Mutating a nanobody against an XRE-family helix-turn-helix domain

We start with a 117-residue nanobody, modelled against a largely helical face of its target, a DNA-binding transcriptional regulator from Bacillaceae with an XRE-family HTH domain.

Here is the target: MENNKTIKIGRLLAKVRSVKRLSQEDVEWASHISRKTISNLENDEQIPNLYTFGKLAKALGMKPSDLLIEIEKNTNYLLVIDQETEEKD

And here is the starting nanobody: QVQLVESGGGLVQPGGSLRLSCAASRSISGFFWAGWYRQAPGKERESVASHFSSGLTLYADSVKGRFTISRDNAKNTVYLQMNSLKPEDTAVYYCTTLEDDETELSWGQGTQVTVSS

Co-folded model of the target and the binder:
Amino acid sequence: MENNKTIKIGRLLAKVRSVKRLSQEDVEWASHISRKTISNLENDEQIPNLYTFGKLAKALGMKPSDLLIEIEKNTNYLLVIDQETEEKD
Amino acid sequence: QVQLVESGGGLVQPGGSLRLSCAASRSISGFFWAGWYRQAPGKERESVASHFSSGLTLYADSVKGRFTISRDNAKNTVYLQMNSLKPEDTAVYYCTTLEDDETELSWGQGTQVTVSS
């Protein structure tokens, strides 16, 4: 039986945006990431590549490294990565 | 709804220090984020300091090195230590929080800080 766990970071991204008091349109303006893409990221319909992640962090007023720390500590990010890299070979 | 009560504001001379306290009606150990905003007359509220549940702290450039945010989970209290105060720090300071299962910030009533000779 396969584990159907997927990375869920969208709620964390939305919470960071909320504590910064930014709309999705504010983030679009600052990051040059389309509002559609921001919505997809926050709903876990899309996972950002490294470049998109960096632009998002900057628009949220955070270093990419600091945003990644929040993701590691507050989501299943590391758990899913560990499962995929340990279970495959 | 969490209740937040700020205290510790007042009048202080330039170069002085104050410590603001924010007492929460619920355990703060489950908060995703706690922070301080301030609003000077005629200006919009601005973020001053943030404390994430991870332990990460972030500060506005204008207060970096002078202000320190901290938490005391046992007392359900968030603190803002303000050192080397300047007249431009004069504002109403608001405690704010976001609990793990909420989507809207909670706000205290604010406490006045006045830096004046």

Every structure, and every verdict on whether a mutation raises, lowers or preserves binding, is computed rather than measured. Numbering runs sequentially along each chain and follows no antibody scheme.

The nanobody's F32 and W33 in CDR1, along with L98 and L105 in CDR3, gather around target V19, while framework residues Y37 and W107 lie against target R21. CDR2 reaches over to the target's M62, D66, E70, K73 and N74. Each variant is made from the best design so far, which we call the parent, and is compared with it.

1. We begin in CDR3 with L98->T, and computed binding goes down sharply. The leucine rests against target K15 and V19, but with threonine the model cannot place the nanobody reliably. A shorter, more polar side chain probably leaves that nonpolar surface poorly covered.

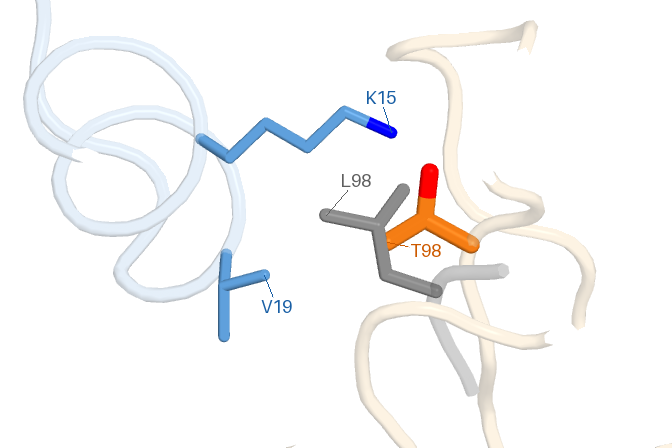
L98->T beside target K15 and V19, with the old side chain gray, the new one orange and target residues blue. Each close-up shows one of several predicted models, with close polar atoms joined by dashes; the text counts only contacts that most of the models share.

2. In CDR2, S53->T/S54->P scores far below the parent. The serines hydrogen-bond to target N74 and E70 respectively, and the variant has no trustworthy pose. Proline lacks a hydroxyl and constrains the backbone, which may upset the loop, though we cannot separate its effect from the threonine's.

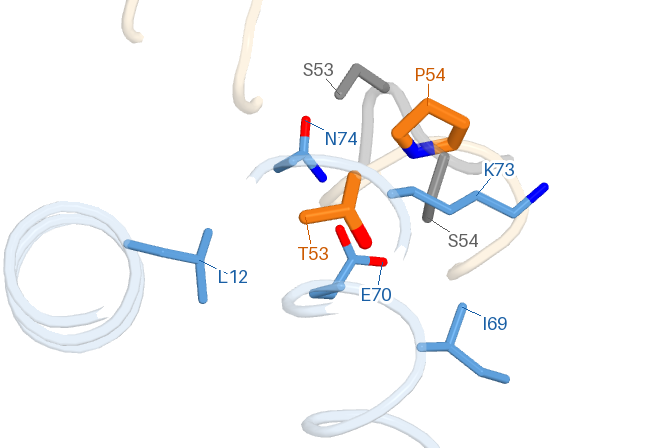
S53->T/S54->P laid onto the parent's pose, with target L12, I69, E70, K73 and N74.

3. Next comes L58->E/E102->K, which is more likely to bind, by the model. In CDR2, position 58 trades packing against target M62 for a salt bridge to K20, despite the nearby negative charge of target D66. The binder's F52 also picks up target V19. Position 102 in CDR3 only grazes target R11 and K15 before and after, so the salt bridge is the likelier explanation, although neither mutation is tested alone. Both are carried forward.

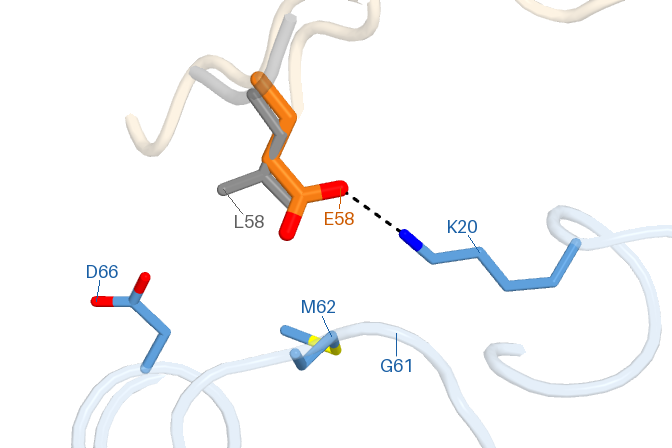
L58->E with target K20, G61, M62 and D66.

4. S54->A/D101->T brings a predicted loss. In this parent, S54 hydrogen-bonds to target E70 and has a backbone hydrogen bond with K73, whereas alanine merely leans on K73. In CDR3, T101 turns a glancing contact with target R11 into a backbone hydrogen bond. Losing the serine's hydroxyl may outweigh that addition.

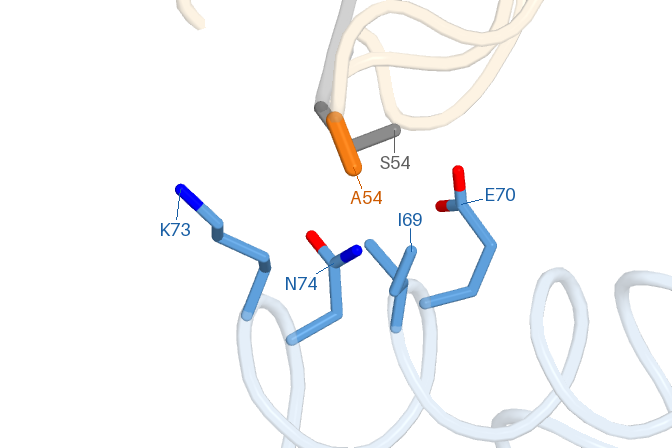
S54->A with target I69, E70, K73 and N74.

5. With S53->W, computed binding goes up. The serine by now only brushes target N74, and the tryptophan makes no lasting contact with the target, so local contacts do not explain the gain. Over in CDR3, the binder's D100 acquires a salt bridge to target K15, which suggests an indirect effect. This variant becomes the parent.

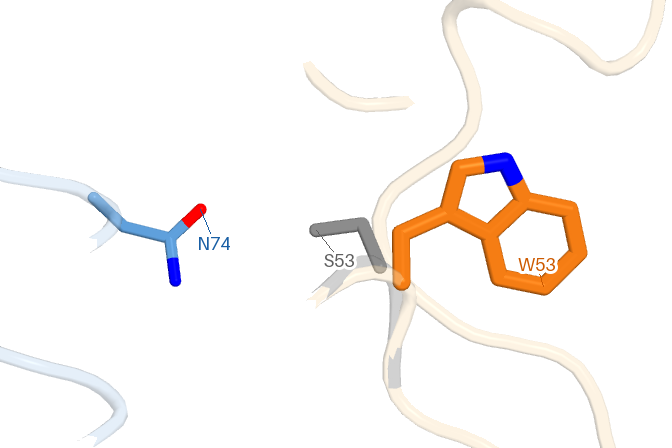
S53->W with target N74.

6. E58->Y/L105->A is a poorer predicted binder. The tyrosine lies against target M62 and hydrogen-bonds to D66, but gives up the salt bridge to K20. Alanine at 105 loses the leucine's hold on target V19 and R21, and the binder's F32 also slips off V19. Either the missing charge pair or the thinner packing could be responsible.

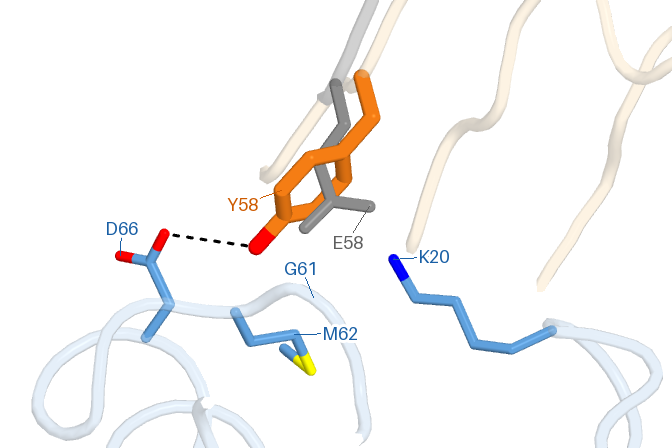
E58->Y with target K20, G61, M62 and D66.

7. Now take S54->G/L105->F, which scores below the parent. Glycine makes a backbone hydrogen bond with target E70, but has no hydroxyl and loses the bond to K73. The phenylalanine spreads across target S18, V19 and R21. New hydrogen bonds form elsewhere to target K15 and R21, while the binder's L98 loses target V19 and its T103 loses target S18. The larger ring may be displacing its neighbours, or glycine may be loosening CDR2.

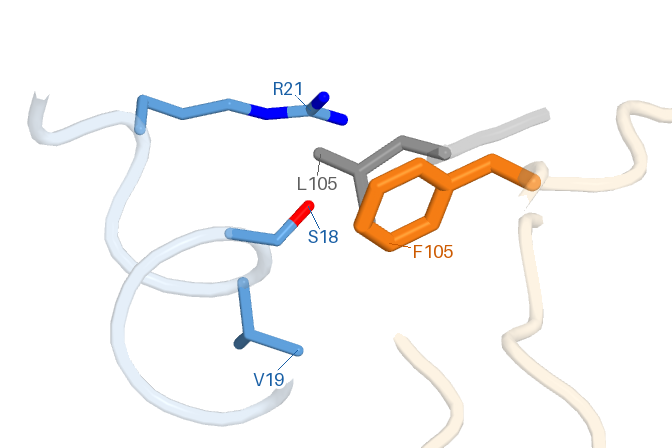
L105->F with target S18, V19 and R21.

8. S54->Y gives a large predicted loss. The ring rests on target K73, but the hydrogen bonds to E70 and K73 are both gone. Tyrosine has a hydroxyl too, though presumably too far from the backbone to stand in for serine's.

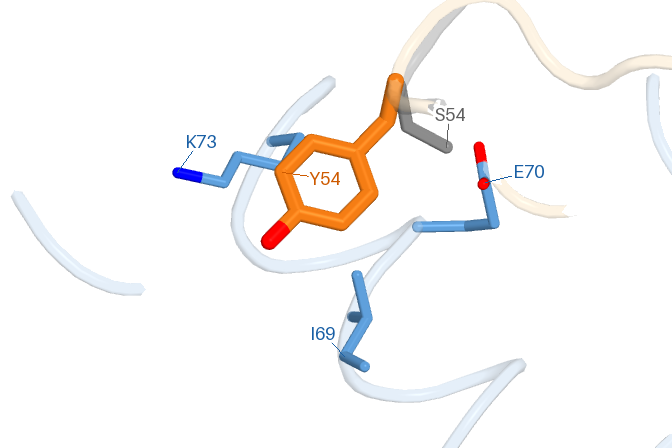
S54->Y with target I69, E70 and K73.

9. At the same position, S54->Q is much less likely to bind, by the model. Glutamine keeps the backbone hydrogen bond with target K73 and lies against that residue, yet misses E70. Being polar is apparently not enough when the side chain is this long.

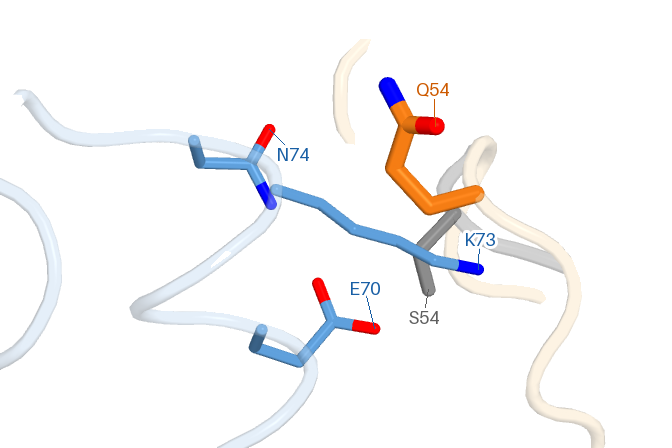
S54->Q with target E70, K73 and N74.

10. S54->L scores far below the parent. Leucine meets target K73 just as glutamine does, and its side chain cannot hydrogen-bond to E70. The tyrosine, glutamine and leucine variants all add bulk and lose the E70 bond, which suggests a site suited to a small hydrogen-bond donor.

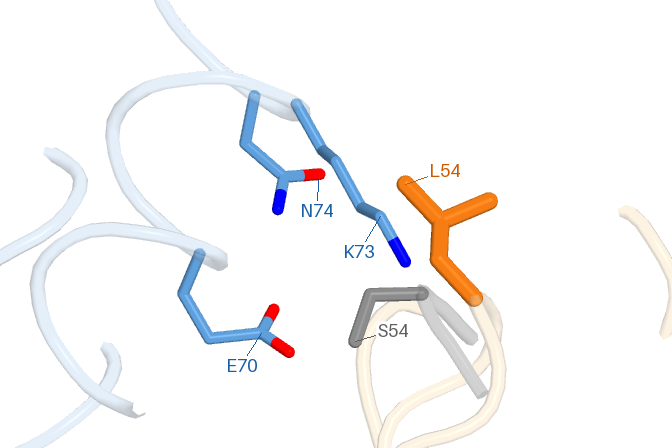
S54->L with target E70, K73 and N74.

11. We move to CDR1 with W33->L, and computed binding goes down steeply. The tryptophan sits against target V19, while the leucine variant finds no dependable placement. Since leucine is also hydrophobic, the size and shape of the indole ring probably matter.

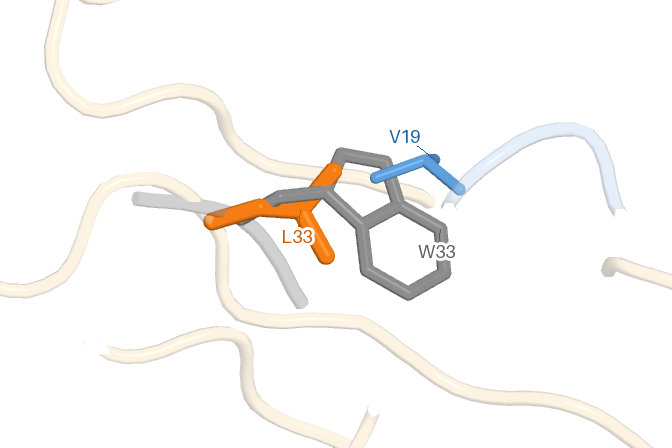
W33->L with target V19.

12. F52->R/L105->F is a much poorer predicted binder. In the parent, F52 in CDR2 touches target V19 and E70, and L105 touches V19 and R21. The variant's pose is too uncertain to read. Arginine might seem a partner for E70, but it could also bring a charge up against nonpolar V19. The mutation at 105 may share the blame.

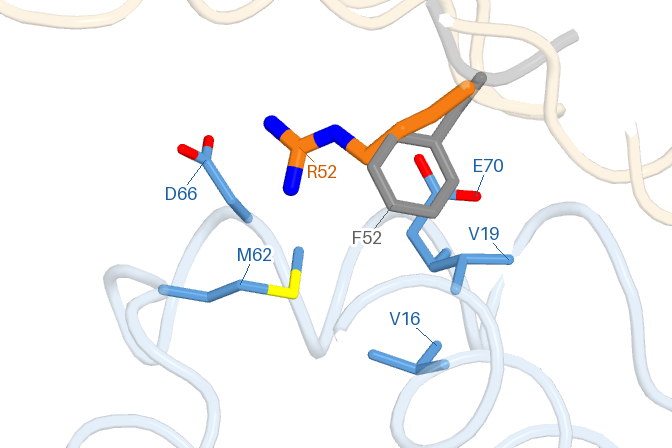
F52->R laid onto the parent's pose, with target V16, V19, M62, D66 and E70.

13. For W33->F/L98->V, the predicted loss is large. F33 still reaches target V19, but V98 keeps only K15 and lets go of V19. The binder's T103 gains contact with target K15. Both mutations shrink a hydrophobic side chain, so a looser fit around V19 is a reasonable reading.

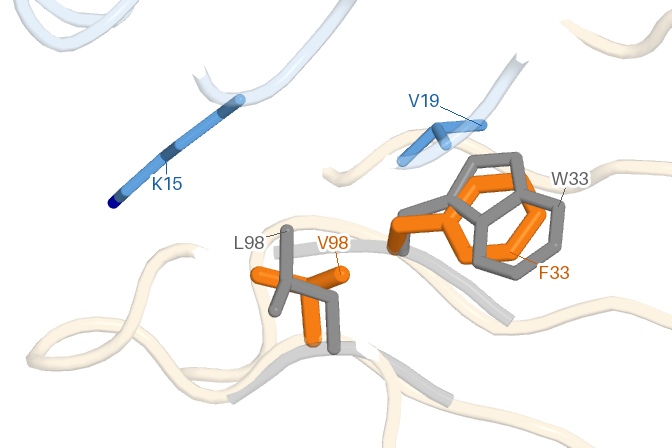
W33->F/L98->V with target K15 and V19.

14. In CDR3, D100->L/E104->F is less likely to bind, by the model. Leucine preserves the backbone hydrogen bond with target K15 but cannot make the salt bridge. E104 only skims target S18, and its replacement finds no regular partner. The lost charge pair is the most visible cost, although this variant does not isolate it.

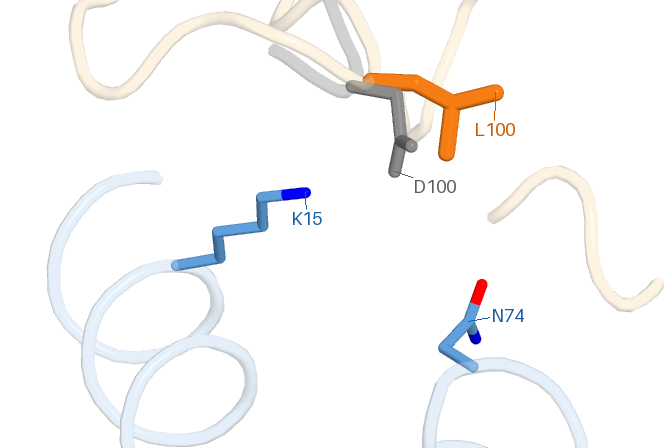
D100->L with target K15 and N74.

15. L56->W/L98->Q sends computed binding far down. The parent's L56, in CDR2, lies against target D66, and its L98 against K15 and V19. The model settles on no convincing arrangement for the variant. A polar residue at 98 recalls the threonine result, though the bulk of tryptophan at 56 could also contribute.

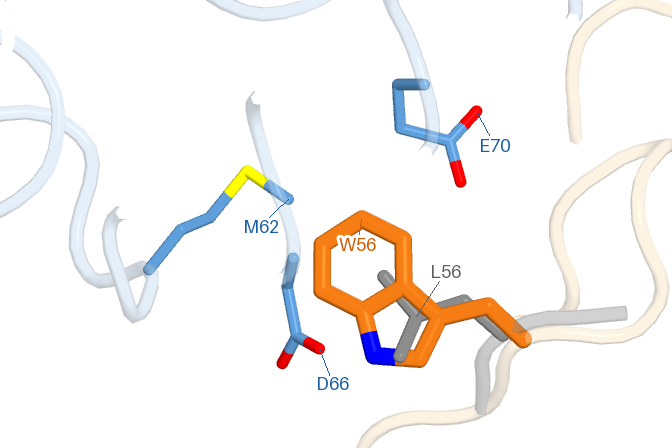
L56->W laid onto the parent's pose, with target M62, D66 and E70.

16. W33->Y/T103->Q scores far below the parent. Y33 still meets target V19, and Q103 in CDR3 retains the backbone hydrogen bond with target S18, so the contacts leave the drop unexplained. It fits a preference for tryptophan at 33, but we cannot exclude an effect of the glutamine.

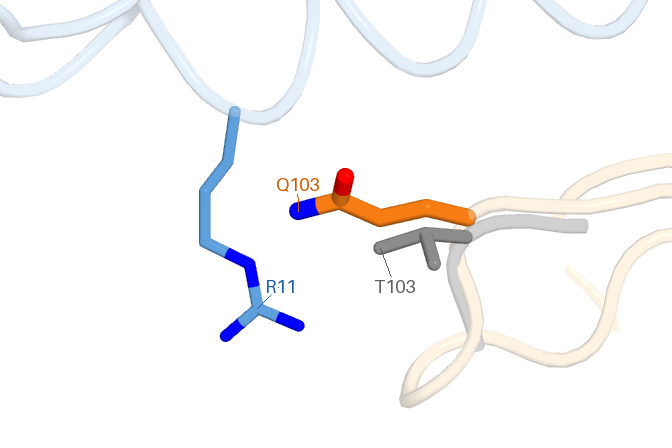
T103->Q with target R11.

17. Back in CDR2, L56->S yields a predicted loss. Leucine rests against target D66, whereas serine makes only faint contact with I69 and E70. Even beside acidic residues, a side chain long enough to pack seems more useful here than a small hydroxyl.

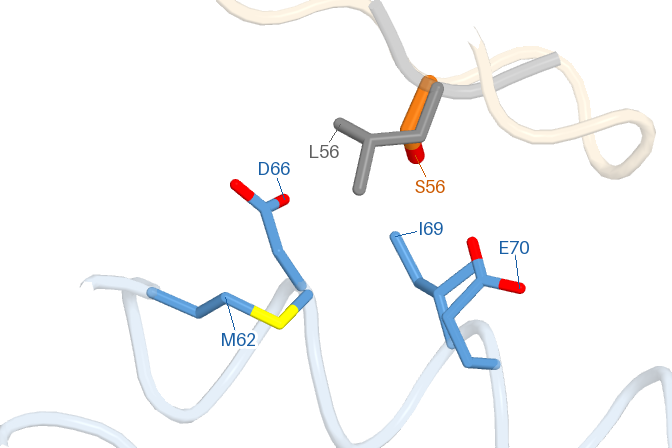
L56->S with target M62, D66, I69 and E70.

18. F52->M makes a much poorer predicted binder. Methionine keeps target E70 and reaches V16 and M62, but leaves V19. The flexible chain touches more residues, yet it apparently cannot replace a flat, rigid ring set against that valine.

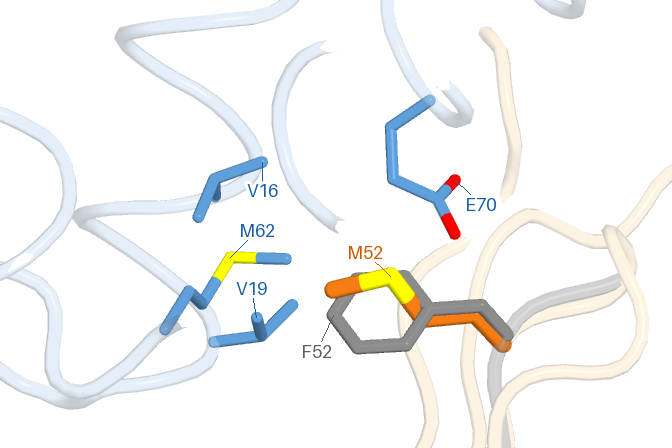
F52->M with target V16, V19, M62 and E70.

The best design overall is variant 5, which carries S53->W/L58->E/E102->K. It scores far above the starting nanobody, and its interface is predicted with confidence.

Here is its sequence: QVQLVESGGGLVQPGGSLRLSCAASRSISGFFWAGWYRQAPGKERESVASHFWSGLTEYADSVKGRFTISRDNAKNTVYLQMNSLKPEDTAVYYCTTLEDDKTELSWGQGTQVTVSS

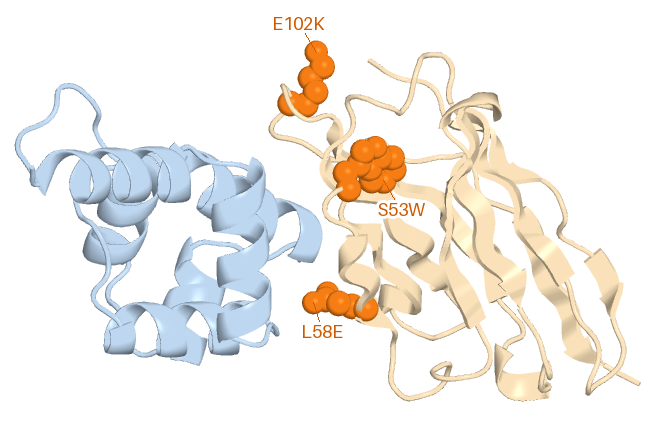
The whole final complex, with the target pale blue, the binder pale orange and the side chains of S53->W/L58->E/E102->K as orange spheres.

So what does this target want from a binder? The predictions favor a close hydrophobic fit around target V19, with tryptophan at binder position 33, phenylalanine at 52 and leucine at 98. A single substitution at each of these brings a large predicted loss. The binder's F32, Y37, L105 and W107 complete the patch over target V19 and R21, although none is mutated alone.

Along the target's D66 to K73 stretch, the predictions favor serine at binder position 54, hydrogen-bonded to E70, and leucine at 56. They also favor designs with acidic residues at 58 and 100, facing target K20 and K15, though that evidence comes from paired mutations. Tryptophan at 53 helps without any steady contact of its own. What to avoid, by these predictions, is bulk or a missing hydroxyl at 54, a small polar residue at 56, and smaller, more flexible or more polar replacements around target V19.